Scientist: The surface this binder covers on the phage envelope protein combines aromatic side chains, exposed backbone and a proline-rich tail.

The target sequence is MFTIEQIHQAFTKVKSGADFPQFVQDLKGIGVIFYDNFVSDGRTKYYGSNGFSLNAESKYPEMQVNDISSSDSLKHAISIHQQGQTDYPTFCKQAADAGVEKWRTHMIEMTVTYLDKKGEKLTVEPIPMP

The starting binder is SRLKFSRERAEAPGFDSSQMLYIINAELDEVPIDELEGTDEELGLYERSLRFARVMHDANPTPTTTAILERVEAYYRRVLELRQ

Backbone model:
């Protein structure tokens, strides 16, 4: 199965946000099926076949994720972040306030899906092919 | 090249996230359009950025995704002009 070193190697090839589709294909090539980014502490969990998974370390102190989710609040947070009004830590705080537990990047579906604590989809973003 | 700051941004915590349109838009802020050189590297970058921005706009045609698409289009067209 894949290793943290292989995942880090794939990251070394990313030079721009526009390289994300190729990064997704590179992870697929090493056996990653999807990965989750958890809003509460910024950790990433990578999933492969046969129940294999790998955790990367948390990236920041734990924050509370709202038990009540709002797709409209999340979409607003995404929009102002895309405009450059917020940095990544601020976006993560706003996502937590909107009830996002995690967002899932799926190598097969080619989507990013934002999920609440109940597993409900708040919004889905496509990933273009490279 | 003028794209080195984008590599540093991609390696920072948080750039393995799904927020790639934010990253693309922020990258445009870091490289003024009048400083483009028309290199093969710039052409490839803005072709990929344009493809991404079009998919995101087609999926969610908001003022934000439209404005980002228009910015990337302008960069791509400038690179093409420099290569003529």
């Amino acid at each position: 199965m894949f290793t943290i070193e292989q995942i880090h190697q794939a990251f070394t090839k990313v030079k721009s946000g526009a390289d994300f589709p190729q990064f997704v294909q590179d992870l697929k090539g090493i056996g990653v099926i999807f990965y989750d980014n958890f809003v509460s502490d910024g950790r990433t969990k990578y999933y492969g076949s046969n129940g294999f998974s790998l955790n990367a370390e948390s990236k920041y102190p734990e924050m509370q994720v709202n038990d009540i989710s709002s797709s409209d609040s999340l979409k607003h947070a995404i929009s102002i972040h895309q405009q450059g009004q917020t940095d990544y830590p601020t976006f993560c705080k706003q996502a937590a306030d909107a009830g996002v537990e995690k967002w899932r990047t799926h190598m097969i579906e080619m989507t990013v899906t934002y999920l609440d604590k109940k597993g409900e989809k708040l919004t889905v973003e496509p990933i273009p092919m490279p | 090249s003028r794209l080195k700051f984008s590599r540093e941004r991609a390696e920072a915590p948080g750039f393995d996230s799904s927020q790639m349109l934010y990253i693309i838009n922020a990258e445009l802020d870091e490289v003024p359009i009048d400083e483009l050189e028309g290199t093969d590297e710039e052409l490839g970058l803005y072709e990929r950025s344009l493809r991404f921005a079009r998919v995101m706009h087609d999926a969610n045609p908001t003022p934000t995704t439209t404005a980002i698409l228009e910015r990337v289009e302008a960069y791509y067209r400038r690179v093409l002009e420099l290569r003529q």

How do they meet?

Colleague: The binder's first helix lies against target Gly17, Phe20, His81 and Gln82. Its second reaches target Asp19, Pro126 and Pro128, and its third meets Gln82 and Gln83. All structures and binding effects here are computed, with nothing measured.

Scientist: Each step is compared with the parent, the best design so far. How would binding shift with M20L+S49G?

Colleague: It would probably weaken sharply, and no reliable bound arrangement emerges. In the parent, binder Met20 rests against target Gly17 and Phe20, while Ser49 grazes target Ala18. Branched leucine may fit poorly, or glycine may loosen the second helix, but the effects can't be separated.

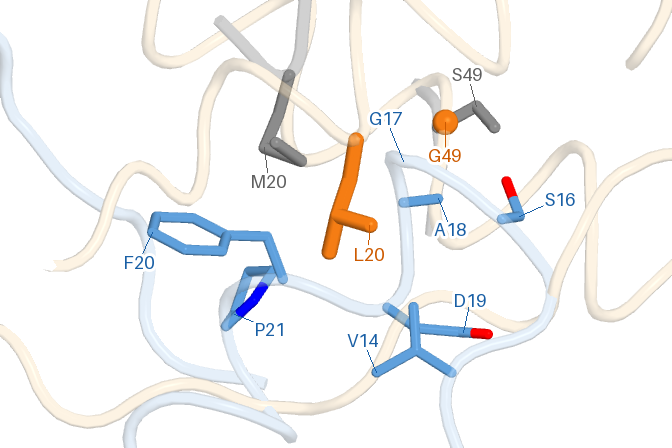
M20L+S49G is laid onto the parent's pose near target Gly17, Ala18 and Phe20, with old side chains gray, new ones orange and target residues blue. Dashes in these pictures mark polar contacts in a single prediction; some don't hold up in repeat predictions, and the text doesn't count them.

Scientist: What's the likely effect of K4R?

Colleague: Likely no real change, so the parent stays. Binder position 4 keeps its positive charge, and neither side chain has a lasting hold on the target.

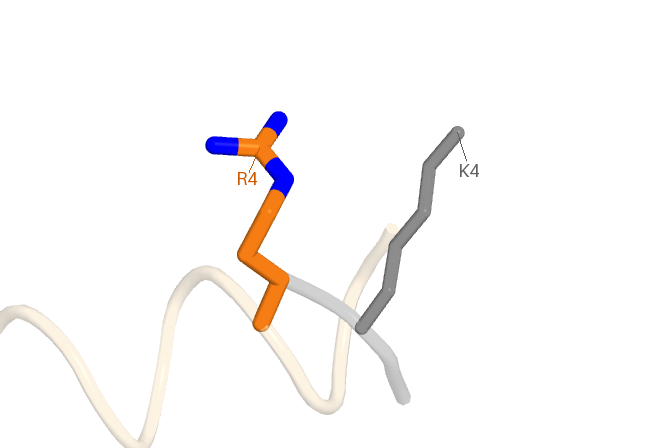
K4R is shown with no target residue near enough to draw.

Scientist: With I24V, would the complex be more or less stable?

Colleague: Less stable, by prediction. Both side chains touch target Gly17 and Ala18, but valine is a carbon smaller. Such small target residues may need isoleucine's reach for a snug fit.

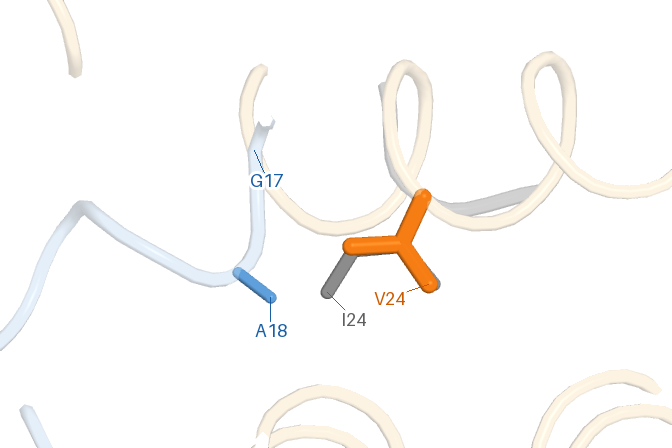
I24V is shown beside target Gly17 and Ala18.

Scientist: Is the A26Q variant a stronger binder?

Colleague: Yes, it is predicted to be stronger, and it becomes the parent. Binder Ala26 has no regular partner, and glutamine only brushes target Gly84. Binder Phe15 gains contact with target Phe20 and Phe23, but it also does so with K4R and I24V, so the contacts don't really explain the gain.

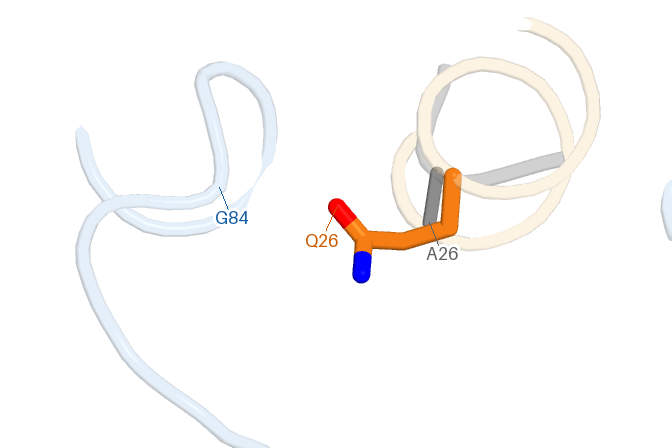
A26Q is shown near target Gly84.

Scientist: Imagine the new parent with D16S+Q19R. How would its affinity compare?

Colleague: Modelled affinity is higher, and both substitutions carry forward. Binder Asp16 hydrogen-bonds to target Trp103 but sits near the negative Glu125. Serine removes that like-charge pairing, stays against Val112 and bonds to Tyr114 instead. Binder Arg19 keeps glutamine's contact with target Tyr88 but loses its bond to His81. The backbones of binder Phe15 and Ser17 also gain bonds to target Trp103 and Glu125, respectively. Relieved repulsion is a plausible cause, though neither substitution is isolated.

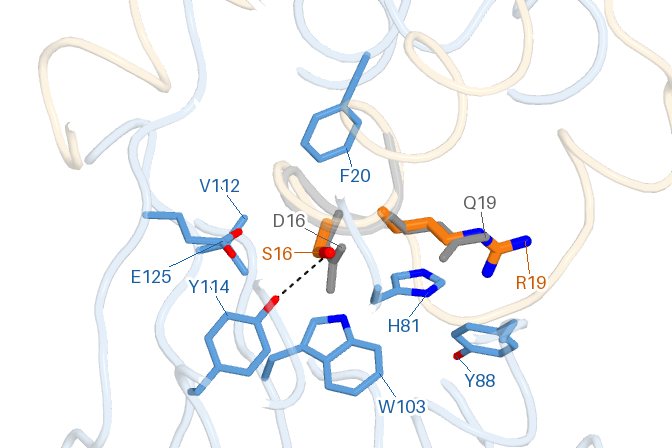
D16S+Q19R is shown among target His81, Tyr88, Trp103, Val112, Tyr114 and Glu125.

Scientist: How would binding shift if the binder took on S18K+R48A?

Colleague: It would likely weaken a great deal. Binder Ser18 hydrogen-bonds to target Gln82 and Glu125; lysine trades those side-chain bonds for a salt bridge to Glu125 and contact with Ile78 and Gln82. Meanwhile, alanine removes binder Arg48's salt bridge to target Asp19. The new charge pair apparently can't make up for what is lost.

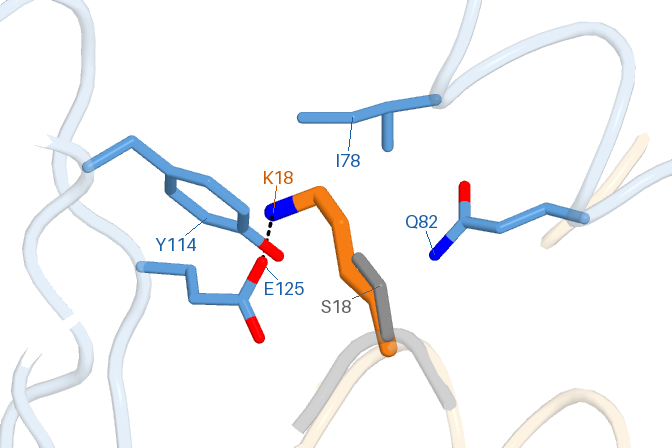
S18K is shown with target Ile78, Gln82, Tyr114 and Glu125.

Scientist: What's the likely effect of E11L+S17A+R48Q?

Colleague: Likely a large loss in binding. Binder Leu11 finds target Phe11, but Ala17 lacks the hydroxyl that bonds Ser17 to the backbone of target Pro126. Neutral Gln48 only skims target Asp19. Both variants lacking binder Arg48 fare badly, which suggests its salt bridge matters, although each carries other substitutions.

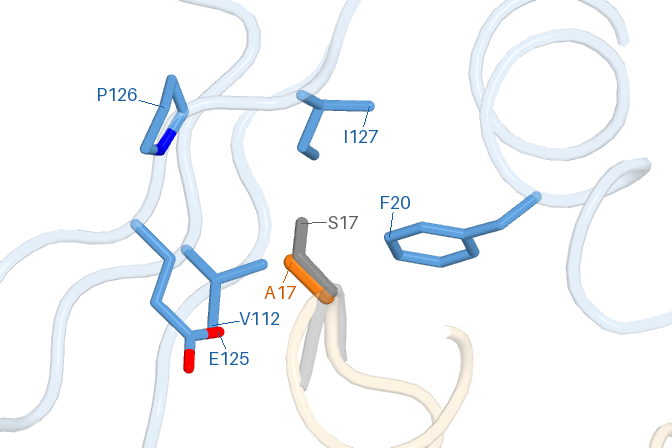
S17A is shown near target Glu125, Pro126 and Ile127.

Scientist: If P13L+F15W went in, would the complex be more or less stable?

Colleague: About equally stable in the model, so neither is adopted. Binder Leu13 still touches target Tyr88, but loses proline's contact with Lys59 and its backbone bond to Tyr88. Binder Trp15 keeps phenylalanine's place among target Phe11, Phe20 and Phe23 and also reaches Val14. This pocket seems to accept either aromatic side chain.

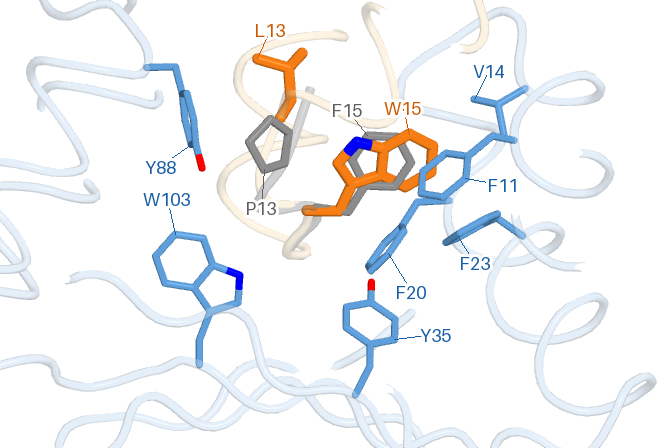
P13L+F15W is shown among target Phe11, Val14, Phe20, Phe23 and Tyr88.

Scientist: Is the R7Q+M56F variant a stronger binder?

Colleague: No, it is expected to be weaker. Binder position 7 goes from no regular contact to a glancing one with target Val14. Binder Met56 lies against target Pro126, whereas phenylalanine meets Glu125, and binder Leu21 loses target Gln82. A rigid ring may fit this spot less well than flexible methionine.

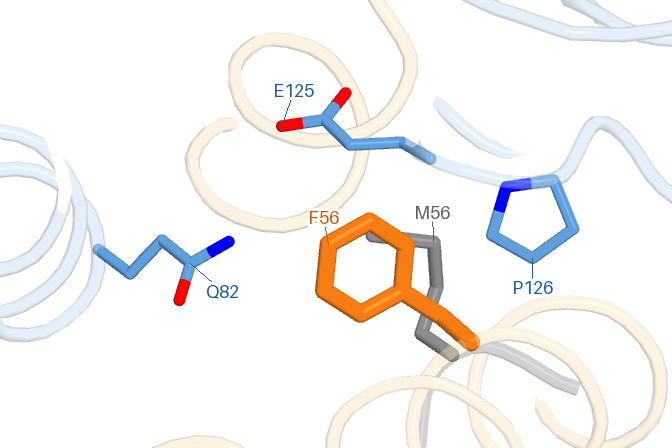
M56F is shown with target Gln82, Glu125 and Pro126.

Scientist: Imagine a version differing from the parent only by R7E+L21N. How would its affinity compare?

Colleague: Predicted affinity is lower. Binder position 7 stays clear of the target with either charge. Binder Leu21 leans on target Gln82, which polar asparagine hardly reaches. That lost packing is a plausible cause, though reversing the charge could contribute.

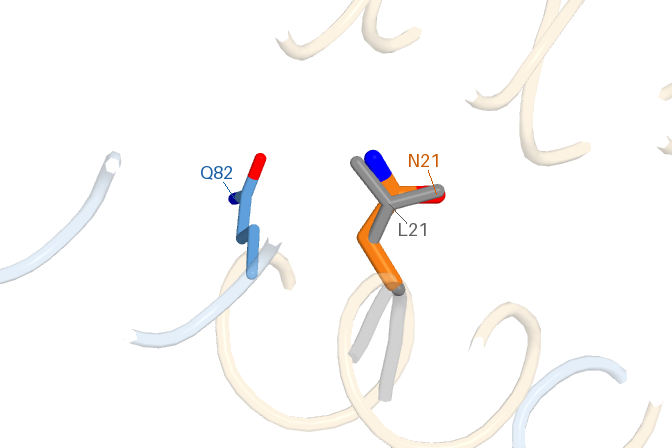
L21N is shown beside target Gln82.

Scientist: How would binding shift with R19W+E27L?

Colleague: It would probably weaken. Binder Trp19 keeps arginine's contact with target Tyr88 and adds His81. But binder Glu27 hydrogen-bonds to target Ser16 and the backbone of Gly17, and leucine can only rest against Ser16. Those polar groups seem to need a bonding partner, though the tryptophan may share the blame.

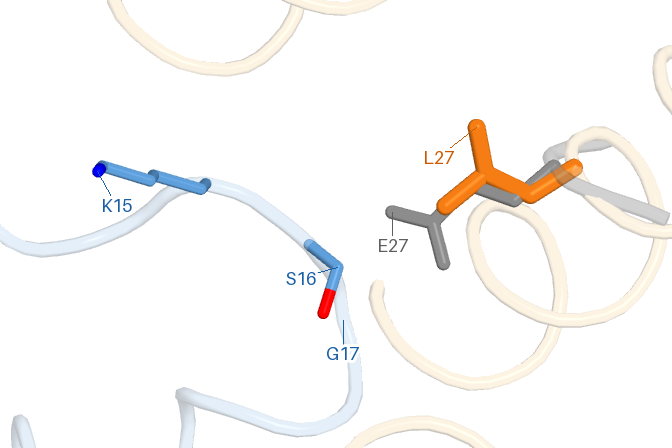
E27L is shown with target Lys15, Ser16 and Gly17.

Scientist: What's the likely effect of P13L alone?

Colleague: Likely no real change, and the parent stays. Again binder Leu13 keeps contact with target Tyr88 while giving up Lys59 and the backbone bond. New contacts elsewhere in the binder's loop, with target Phe11, Thr12 and Val14, may offset that.

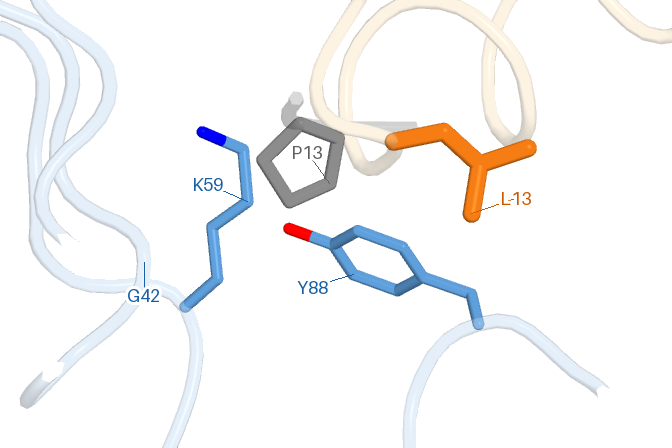
P13L is shown near target Gly42, Lys59 and Tyr88.

Scientist: With P13L+D29N+R51Y, would the complex be more or less stable?

Colleague: More stable, the model says, and all three carry forward. Binder Leu13 behaves as before, and position 29 has no lasting contact either way. Binder Arg51 only skirts the target's tail, whereas tyrosine settles against Pro128 and Met129. Since P13L alone is neutral, I suspect the ring's fit to that nonpolar surface, but D29N can't be excluded.

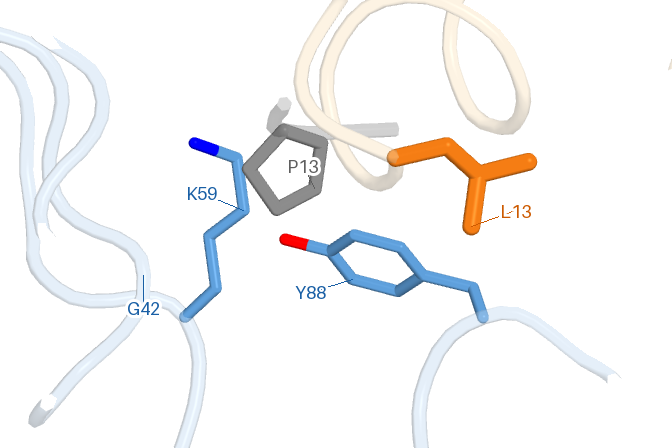
The P13L substitution of this step is shown with target Gly42, Lys59 and Tyr88.

Scientist: Is the F15W+N25P variant a stronger binder?

Colleague: No, it is predicted to be far weaker, with no dependable docking arrangement. In the parent, binder Phe15 fills the aromatic pocket and Asn25 bonds to the backbone of target Gln82. Tryptophan is tolerated alongside Leu13 in an earlier step, so proline is the likelier cause: it can't make that bond and tends to break helices.

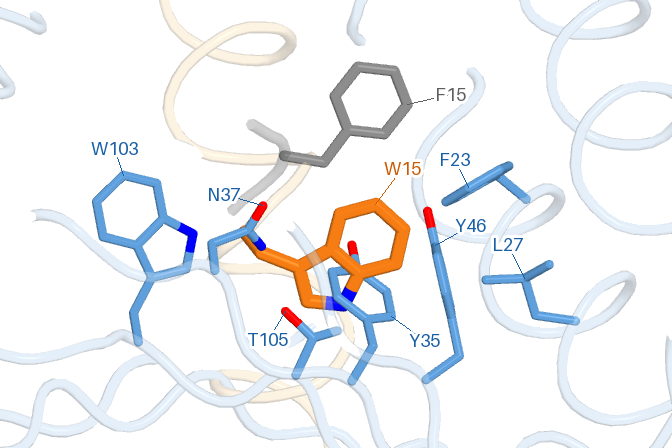
F15W is laid onto the parent's pose near target Phe23, Tyr35 and Trp103.

Scientist: Imagine the parent with A10V+A12D. How would its affinity compare?

Colleague: Computed affinity is higher, and this becomes the parent. Both alanines in the binder's loop make only fleeting contact. Val10 lies along target Val14, Lys15 and Ser16 and forms a backbone-to-backbone hydrogen bond with Val14. Asp12 meets target Phe11, and binder Phe15 gains a backbone bond to target Tyr35. Valine favors extended backbones, which may help anchor the loop, but the credit belongs to the pair.

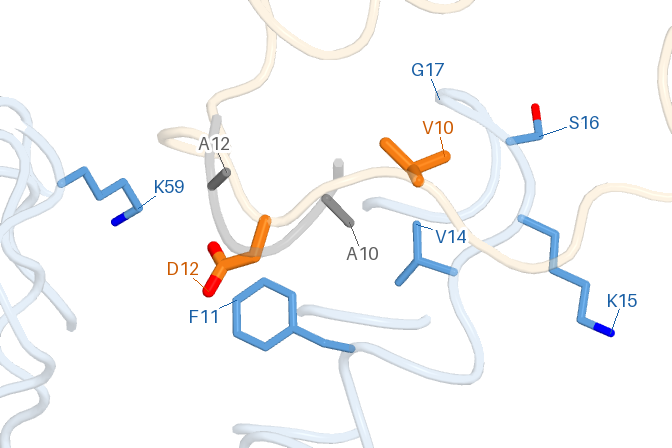
A10V+A12D is shown with target Phe11, Val14, Lys15, Ser16 and Lys59.

Scientist: How would binding shift if the binder took on F52T?

Colleague: It would likely weaken sharply. Binder Phe52 spans target Phe20, Pro21 and Pro128, while threonine just grazes Ala18 and Pro128. Binder Phe15 and Ser16 also lose their hold on target Trp103. This lone substitution suggests that a large nonpolar side chain is needed to fill the space between those target rings.

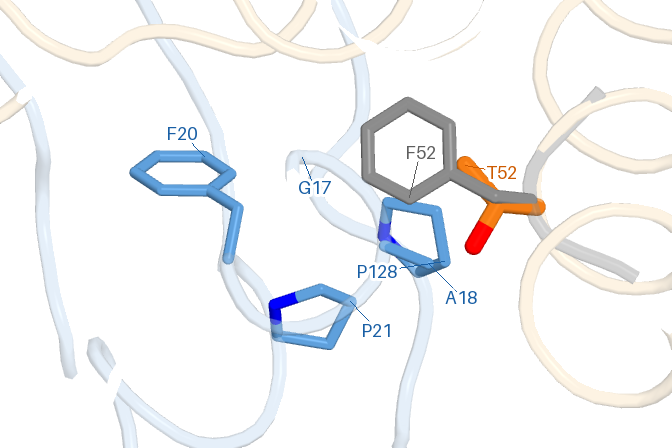
F52T is shown among target Ala18, Phe20, Pro21 and Pro128.

Scientist: What's the likely effect of R9W+T65S?

Colleague: Likely a loss in binding. Binder Arg9 lies against target Thr12, but tryptophan finds no lasting partner, and neighboring Val10 loses its packing against target Val14. Binder Ser65 gives up threonine's faint contact with target Gln82. The bulky ring may unsettle the loop, though it isn't tested alone.

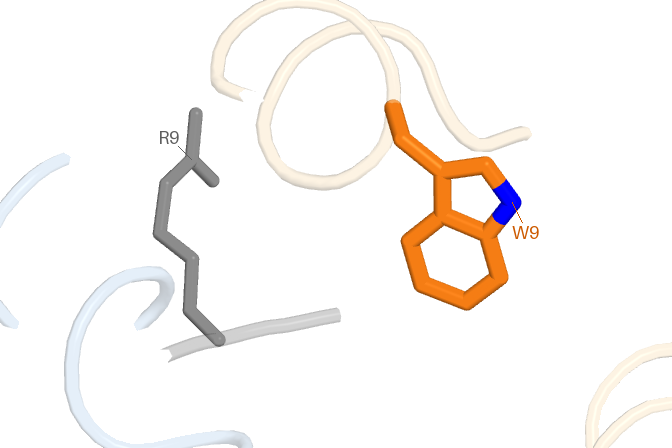
R9W is shown with the old binder laid onto the new pose and no target residue near enough to draw.

Scientist: If R7K+L13A+Y22W went in, would the complex be more or less stable?

Colleague: Much less stable, by prediction. In this parent, binder Arg7 touches target Lys15 and Leu13 touches target Tyr88; lysine and alanine lose those contacts. Binder Trp22 keeps tyrosine's contact with target His81 but trades Gly84 for a bond to the backbone of Thr86. Binder Phe15 also loses its bond to target Tyr35. A looser loop could explain the drop, but no single substitution is isolated.

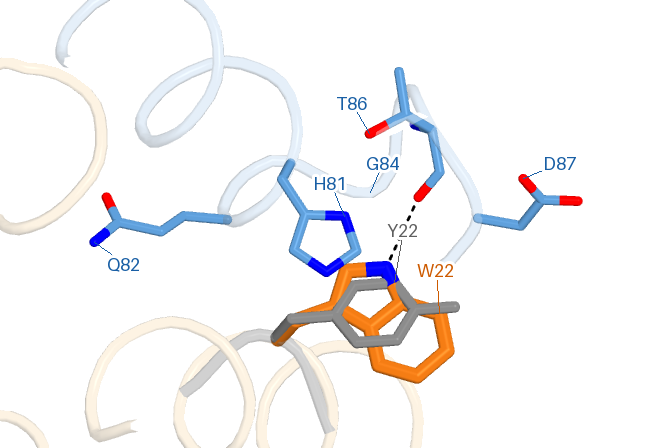
Y22W is shown near target His81, Gly84 and Thr86.

Scientist: Which design comes out best overall?

Colleague: The one carrying A10V+A12D+P13L+D16S+Q19R+A26Q+D29N+R51Y. It is predicted to bind far better than the start, with a confidently modelled interface.

Its sequence is SRLKFSRERVEDLGFSSSRMLYIINQELNEVPIDELEGTDEELGLYERSLYFARVMHDANPTPTTTAILERVEAYYRRVLELRQ

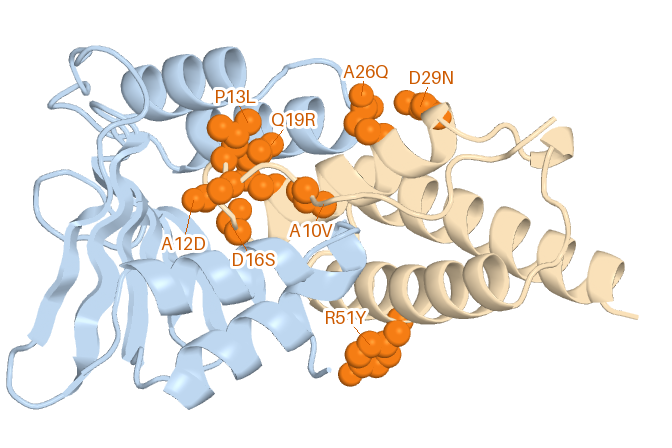
The final complex shows the target in pale blue and the binder in pale orange, with side chains that differ from the start as orange spheres.

Scientist: So what does this target want from a binder?

Colleague: The predictions favor nonpolar bulk in the right places. The clearest cases are binder Phe52 between target Phe20, Pro21 and Pro128, and Ile24 over target Gly17 and Ala18. With less certainty, they favor an aromatic at binder position 15 in the phenylalanine pocket, Tyr51 and Met56 along the target's tail, and Met20 and Leu21 in the first helix. The binder's loop does well with Val10 along target Val14, and with leucine or proline at 13 against target Tyr88.

They also favor matched polar partners: binder Arg48 opposite target Asp19, Glu27 at target Ser16 and Gly17, Asn25 at the backbone of target Gln82, and small, neutral serines at 16 to 18 around target Glu125. Much of that evidence comes from combined substitutions. The predictions argue against shrinking the nonpolar anchors, putting negative charge beside target Glu125, placing proline within the first helix, and giving up hydrogen bonds or the Asp19 salt bridge for contacts elsewhere.